The surface this nanobody covers on its target, a bacterial stress-response A/B barrel domain-containing protein, takes in part of a helix, the neighbouring strands and loops, and a stretch of the C-terminal tail.

Target sequence: MITHVVMMKFKPEVCDNDIDELEALLDGLPDKIDEIQSYDFGRDLVGSDRSYNFALVSVFANRDTLKHYQEHPAHQVVVKKLGGMCEHIAVVDYRNAPYRQQDENEPDPLKRNDLFRRP

Starting nanobody: QVKLEESGGGLVQAGRSLRLSCAASEHLAGLIALGWFRQAPGKERESVAVIYTMNGSISYADSVKGRFTISRDNAKKTLYLQMNSLKPEDTAVYYCAAVRFRDPDKASWGQGTQVTVSS

Predicted structure:
Amino acid sequence: MITHVVMMKFKPEVCDNDIDELEALLDGLPDKIDEIQSYDFGRDLVGSDRSYNFALVSVFANRDTLKHYQEHPAHQVVVKKLGGMCEHIAVVDYRNAPYRQQDENEPDPLKRNDLFRRP
Amino acid sequence: QVKLEESGGGLVQAGRSLRLSCAASEHLAGLIALGWFRQAPGKERESVAVIYTMNGSISYADSVKGRFTISRDNAKKTLYLQMNSLKPEDTAVYYCAAVRFRDPDKASWGQGTQVTVSS
């Protein structure tokens, strides 16, 4: 699988309403682009001198599905919006490998139910 | 909270197969993790199979490895559990569960579907 990471530094004139509009566009992409396996984004919390303002972390099956996402008309709408908002954009695309348990008697960290609490 | 609805349970003869489905109200790309759990009478709920979306990792309970396969269809917003070579000890209520990126401290659970395996 491929992880696609985007960091965005906004122009000084970008306001909260512009960011709200960007978030709404991003929220809509998974319903339009089936190639998206995982899609998380958010605003920076820290605001240090080296901070960017916003990040997107997404996952695709392979390079072909990443390419289909990038070329998709709904994604191109987001690209145009970012072009008006951003002073800088940084991107990293890297291969990830799924975790697997190697010993059936070894505790599997993925079996921890910290995320899955009873109702 | 994401709404989850299981289907495909029933009475099945040992050695046969069954496929469970879980329909989600939201696109699966917005989920950190999704999976199947089961609860047999007089036992605690246990993890059966879980997908972690950020890296595509899959975890299976030792008792189902090689017999059960978890999968998903993003276009249909559906999670599957293919259960092969069923045994009487697989008899349980099977639950679909998911955790969202936007609310990672709280899992969503389906109502459950009964699977009964006769010898």

Numbering is sequential along each chain, with no antibody scheme. All structures and binding outcomes here are computed predictions, not measurements.

At the start, the binder's CDR1 lies against target Pro30 and the strand around target Tyr39, CDR2 reaches target Ser38, Tyr99 and Leu110, and several nonpolar side chains surround target Phe116. Every substitution is in the binder, and each mutant is compared with its parent, the best design so far.

The first mutant has methionine in place of Val50, tyrosine in place of Phe101 and arginine in place of Asp105. The old residues touch target Phe116, Asp40 and Arg117, respectively. After these changes, the binder is predicted to hold the target more loosely than the parent does. Met50 and Tyr101 keep their partners, and Tyr101 adds a hydrogen bond to target Ser38, but position 105 loses its backbone hydrogen bond. Repulsion between the new arginine and target Arg117 may contribute.

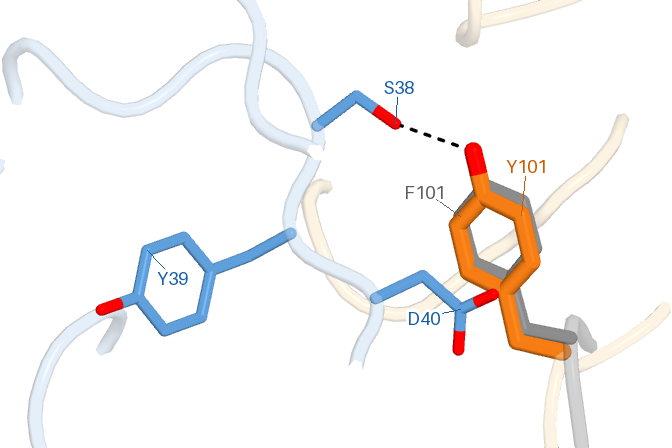
Tyrosine in place of Phe101 near target Ser38, Tyr39 and Asp40, with the old side chain gray, the new one orange and target residues blue. In every panel, a dashed line is a polar contact in that particular model; the text counts only contacts that most of the models share.

Next comes proline in place of Ser57, which rests against target Tyr99 and hydrogen-bonds to its backbone. The modelled interface is far worse than the parent's, and no reliable bound arrangement emerges. Proline restricts the backbone and removes its amide hydrogen, which may distort CDR2.

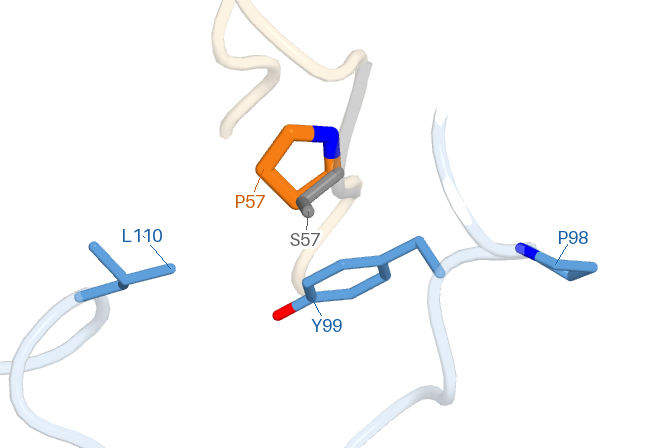
Proline in place of Ser57, near target Pro98, Tyr99 and Leu110.

Another mutant combines isoleucine in place of Leu28, proline in place of Ala33 and lysine in place of Gly56. Leu28 has no stable partner, Ala33 meets target Phe116, and Gly56 grazes target Met1 and Pro98. If these are applied, binding is expected to drop sharply. The binder cannot be placed with confidence. Adding proline or losing a flexible glycine could each strain the backbone.

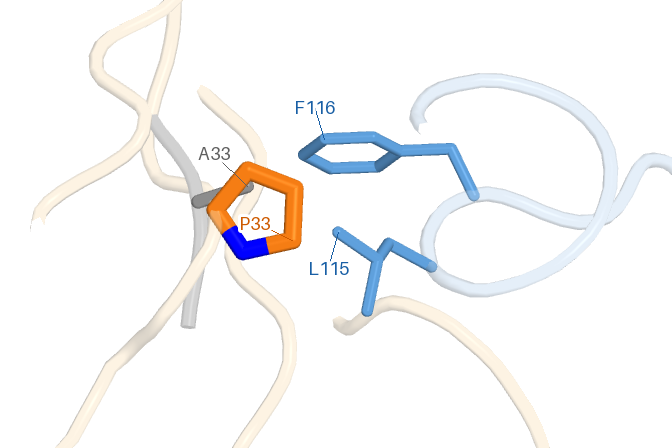
Proline in place of Ala33, near target Leu115 and Phe116.

Now consider valine in place of Gly30, a CDR1 residue that only brushes target Tyr39. With valine, predicted binding improves, and this mutant becomes the parent. Val30 takes over from binder Ala29 in contacting target Pro30, while binder Phe101 gains contact with target Tyr39. A small nonpolar side chain probably covers the proline ring as glycine cannot.

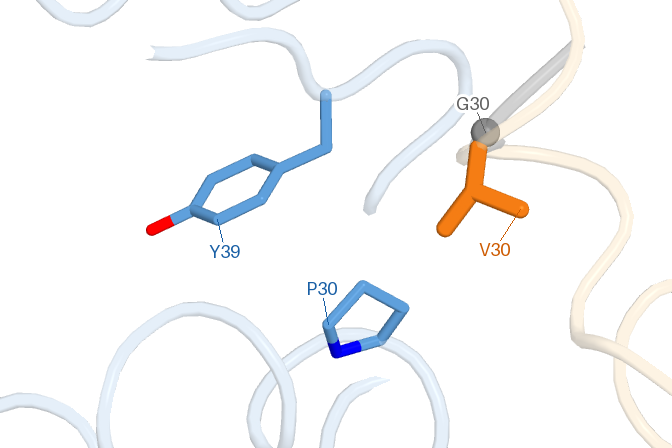
Valine in place of Gly30, near target Pro30 and Tyr39.

Alanine in place of Ser57 revisits the residue bonded to the backbone of target Tyr99. The computed verdict is essentially unchanged binding, so the parent stays. Ala57 loses the hydrogen bond but still leans on the tyrosine. That bond therefore seems dispensable, which suggests that proline's cost here comes from its shape.

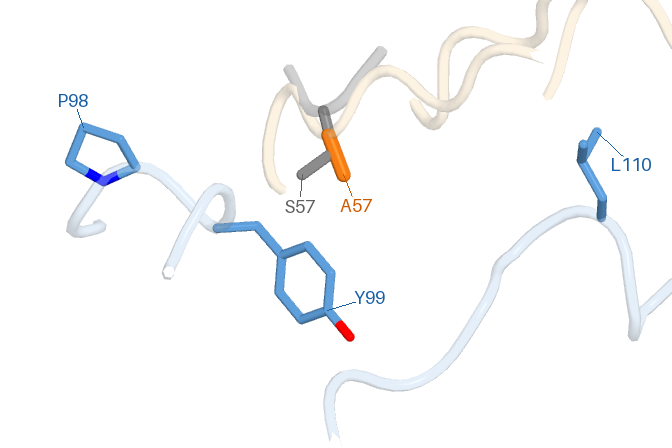
Alanine in place of Ser57, near target Pro98, Tyr99 and Leu110.

Three CDR2 substitutions come together: phenylalanine in place of Tyr52, tyrosine in place of Thr53 and glycine in place of Ser59. Tyr52 and Ser59 touch target Leu110, with Tyr52 also bonding to its backbone, and Thr53 hydrogen-bonds to target Ser38. In the model, this looks like a large step backward. Both bonds vanish, Phe52 shifts to target Pro109, and Tyr53 and Gly59 make only glancing contact. The lost bonds may be what positions the loop, though the effects cannot be separated.

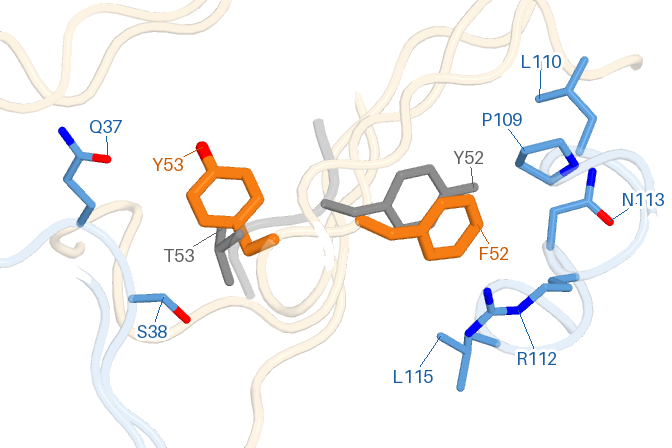
Phenylalanine in place of Tyr52 and tyrosine in place of Thr53, near target Gln37, Ser38, Pro109 and Leu110.

Methionine in place of Ile32 alters a residue that just reaches target Leu115. Afterward, the binder is predicted to hold on about as tightly as the parent, which is retained. Met32 settles against that leucine, and binder Met54 meets target Val57, so added contacts need not bring a predicted gain.

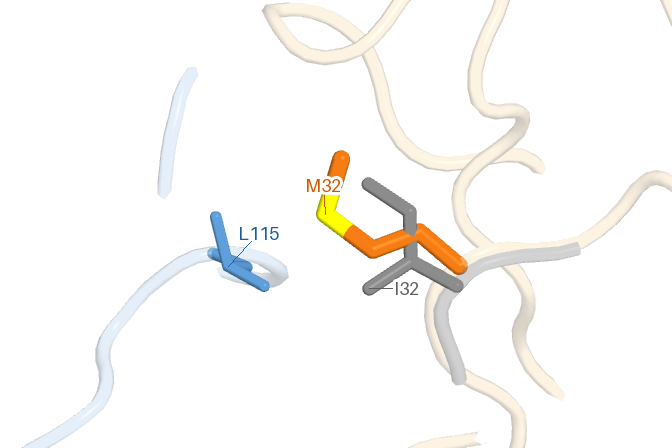
Methionine in place of Ile32, near target Leu115.

In CDR3, leucine in place of Phe101 changes a side chain lying against target Tyr39 and Asp40. The computed interface is far poorer than the parent's. Leu101 still touches the aspartate but no longer the tyrosine. A broad, flat ring probably covers this strand better than a branched chain does.

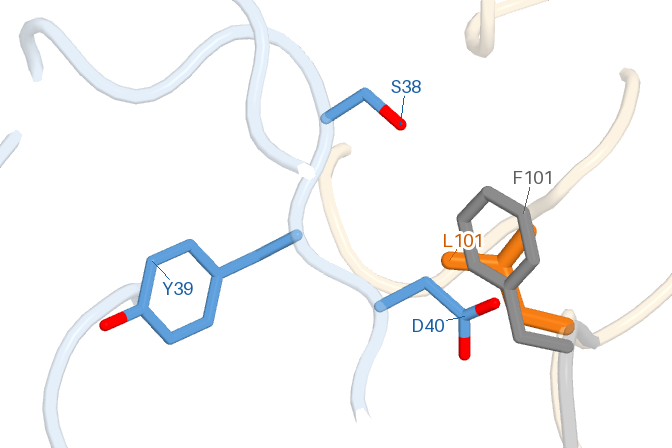
Leucine in place of Phe101, near target Ser38, Tyr39 and Asp40.

Phenylalanine in place of Leu31 enlarges a residue with no lasting target contact. If it is applied, binding is expected to stay flat, and the parent stands. The ring finds no partner either, which likely explains the indifference.

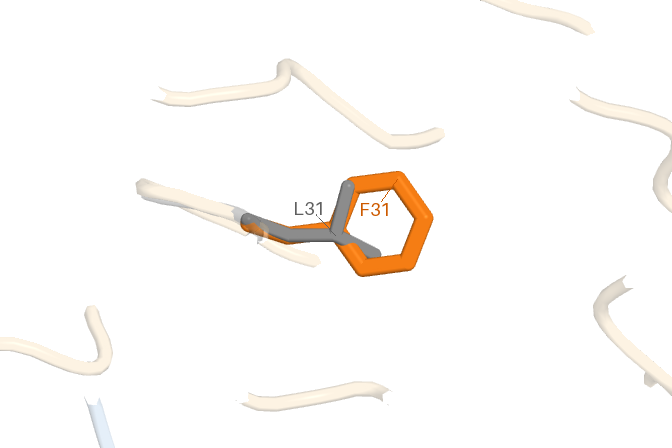
Phenylalanine in place of Leu31, with no target residue close enough to draw.

The next mutant carries isoleucine in place of His27, glutamine in place of Tyr52 and tryptophan in place of Arg102. His27 and Tyr52 bond to the backbones of target Pro30 and Leu110, while Arg102 forms a salt bridge with target Asp27 and touches target Phe41. With all three, predicted binding weakens greatly. No dependable pose remains, perhaps because several polar attachments are disturbed at once.

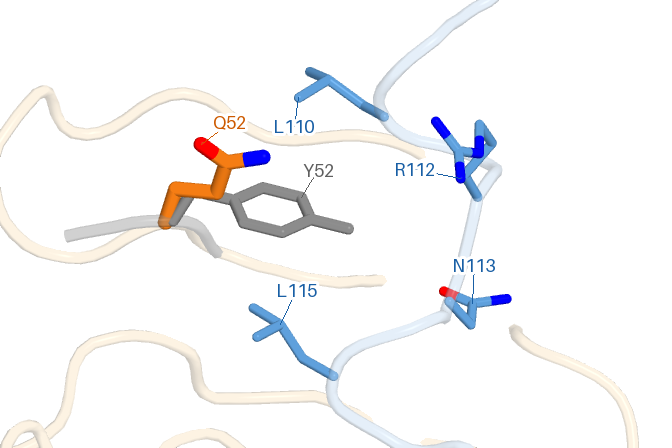
Glutamine in place of Tyr52, laid onto the parent's pose near target Leu110, Arg112, Asn113 and Leu115.

Arginine in place of Phe101 brings a positive charge to the position beside target Tyr39 and Asp40. The bottom line is much poorer predicted binding. Arg101 does form a salt bridge with the aspartate and a hydrogen bond to the tyrosine's backbone, but like leucine it loses the packing against that tyrosine. The polar bonds apparently cannot repay the lost ring and the cost of stripping water from a charge.

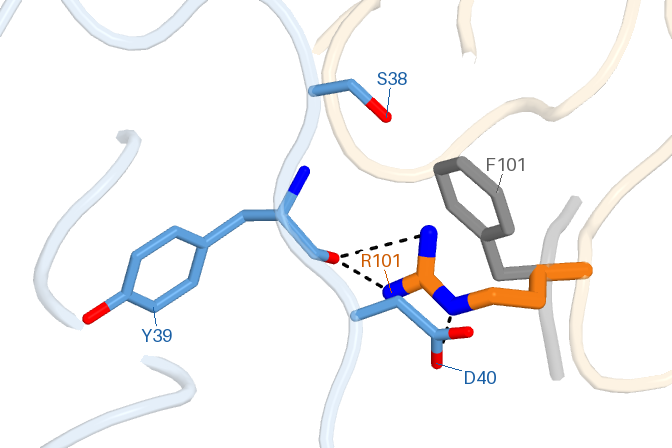
Arginine in place of Phe101, near target Ser38, Tyr39 and Asp40.

Arginine in place of Thr53 changes the hydrogen-bond partner of target Ser38. As modelled, this mutant looks like a major setback, with no trustworthy bound position. The long side chain may not fit where threonine sits close to the strand.

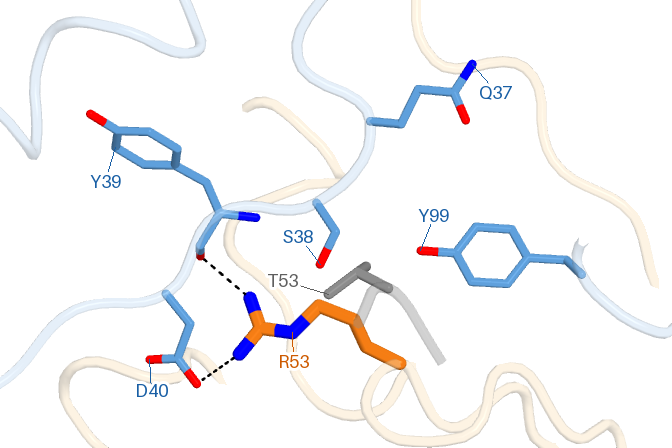
Arginine in place of Thr53, near target Gln37, Ser38, Asp40 and Tyr99.

Valine in place of Tyr52 comes with methionine in place of Asn55 and phenylalanine in place of Ala97. Tyr52 bonds to target Leu110, Asn55 skims the area around target Asn96, and Ala97 touches target Phe116. After these substitutions, the predicted hold is looser than the parent's. Val52 loses steady contact and Met55 stays peripheral. Phe97 meets target Phe116, but binder Val50 and Ala107 no longer do. Crowding there, or the missing tyrosine, could be responsible.

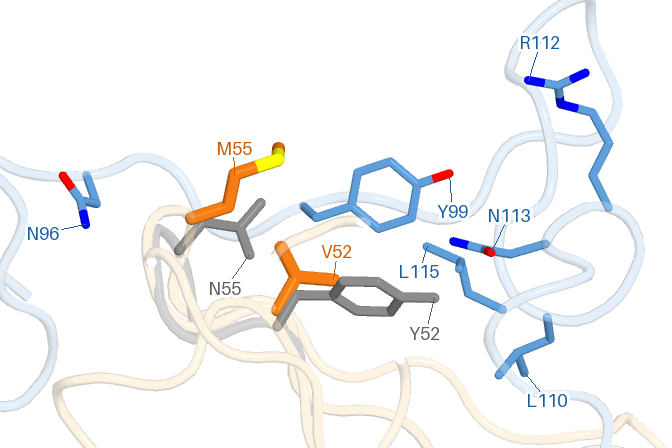
Valine in place of Tyr52 and methionine in place of Asn55, near target Asn96, Tyr99 and Leu110.

Isoleucine in place of Thr53 puts a branched hydrocarbon at the position bonded to target Ser38. The modelled interface is worse than the parent's. Ile53 hardly reaches the strand, and binder Arg72 loses its hydrogen bonds to target Gln37. Together with the tyrosine and arginine mutants, this suggests a need for a small side chain bearing a hydroxyl.

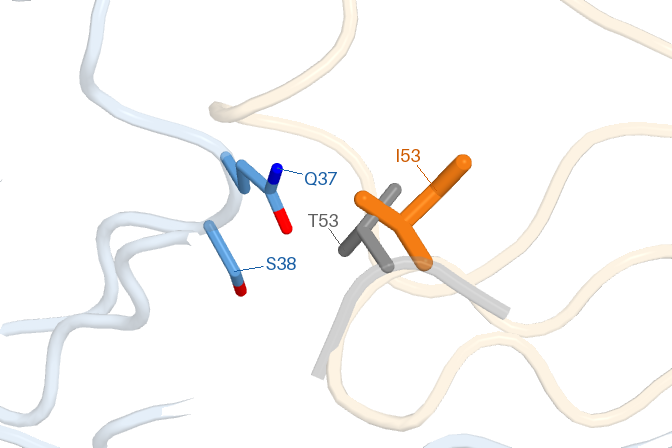
Isoleucine in place of Thr53, near target Gln37 and Ser38.

Methionine in place of Ala29 is joined by leucine in place of Ile32 and histidine in place of Asn55. Ala29 nestles against target Ile36, Gln37 and Ser38 and pairs backbone to backbone with target Tyr39; the other two touch the target only lightly. If these changes are made, predicted binding falls steeply, and the model finds no convincing complex. Methionine may pry the paired backbones apart, although it is not tested alone.

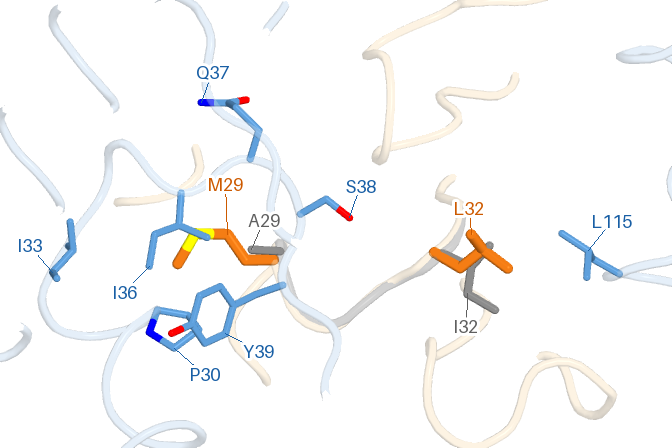
Methionine in place of Ala29 and leucine in place of Ile32, laid onto the parent's pose near target Ile36, Ser38, Tyr39 and Leu115.

Then come lysine in place of Val30, arginine in place of Ile32 and serine in place of Arg100. Val30 sits on target Pro30, Ile32 grazes target Leu115, and Arg100 has no regular partner. With these, predicted binding improves, and all three pass into the new parent. Lys30 keeps the proline contact, bonds to the backbone of target Asp27, and forms salt bridges with target Asp27 and Asp31. Arg32 and Ser100 make no stable contact. Lysine's hydrocarbon stem and charged tip plausibly suit this acidic helix, but the gain belongs to the set.

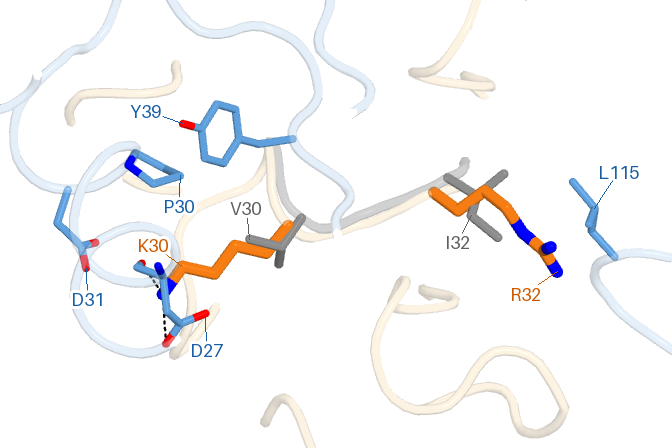
Lysine in place of Val30 and arginine in place of Ile32, near target Asp27, Pro30, Asp31 and Leu115.

Tryptophan in place of Val50 enlarges a residue that now only brushes target Phe116. The predicted upshot is binding about unchanged, so valine stays. Trp50 reaches target Leu110, and binder Ser59 gains a hydrogen bond to target Asp108, while binder Met54 loses one to target Asn96. These changes may cancel.

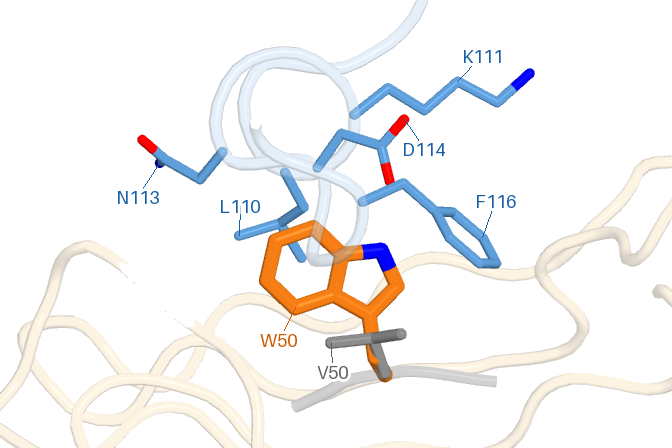
Tryptophan in place of Val50, near target Leu110, Lys111 and Phe116.

The best design overall has lysine in place of Gly30, arginine in place of Ile32 and serine in place of Arg100. It is predicted to bind far better than the starting nanobody, with moderate confidence in the modelled interface.

Final sequence: QVKLEESGGGLVQAGRSLRLSCAASEHLAKLRALGWFRQAPGKERESVAVIYTMNGSISYADSVKGRFTISRDNAKKTLYLQMNSLKPEDTAVYYCAAVSFRDPDKASWGQGTQVTVSS

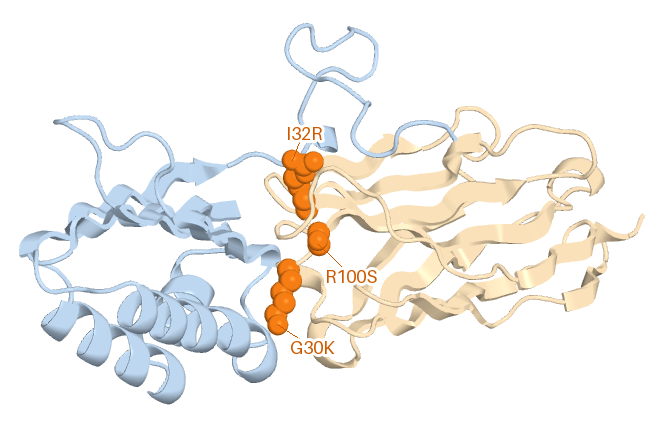
The whole final complex, with the target pale blue, the binder pale orange and side chains that differ from the start as orange spheres.

The predictions favor a binder that engages three parts of this target. At the helix, they favor a side chain at binder position 30 that covers target Pro30; in the best design this is lysine, which also reaches target Asp27 and Asp31, supported by binder His27 and Lys77. Along the strand, they favor keeping the binder's small Ala29, hydrogen-bonding Thr53 and aromatic Phe101. At the tail, the binder's nonpolar Phe37, Ala97, Val99 and Ala107 gather around target Phe116.

The substitutions tried singly at binder positions 31, 32 and 50 make little predicted difference, as does alanine at 57. The predictions argue against proline at 57, bulky replacements for Thr53, and giving up the ring at 101, even in exchange for a salt bridge.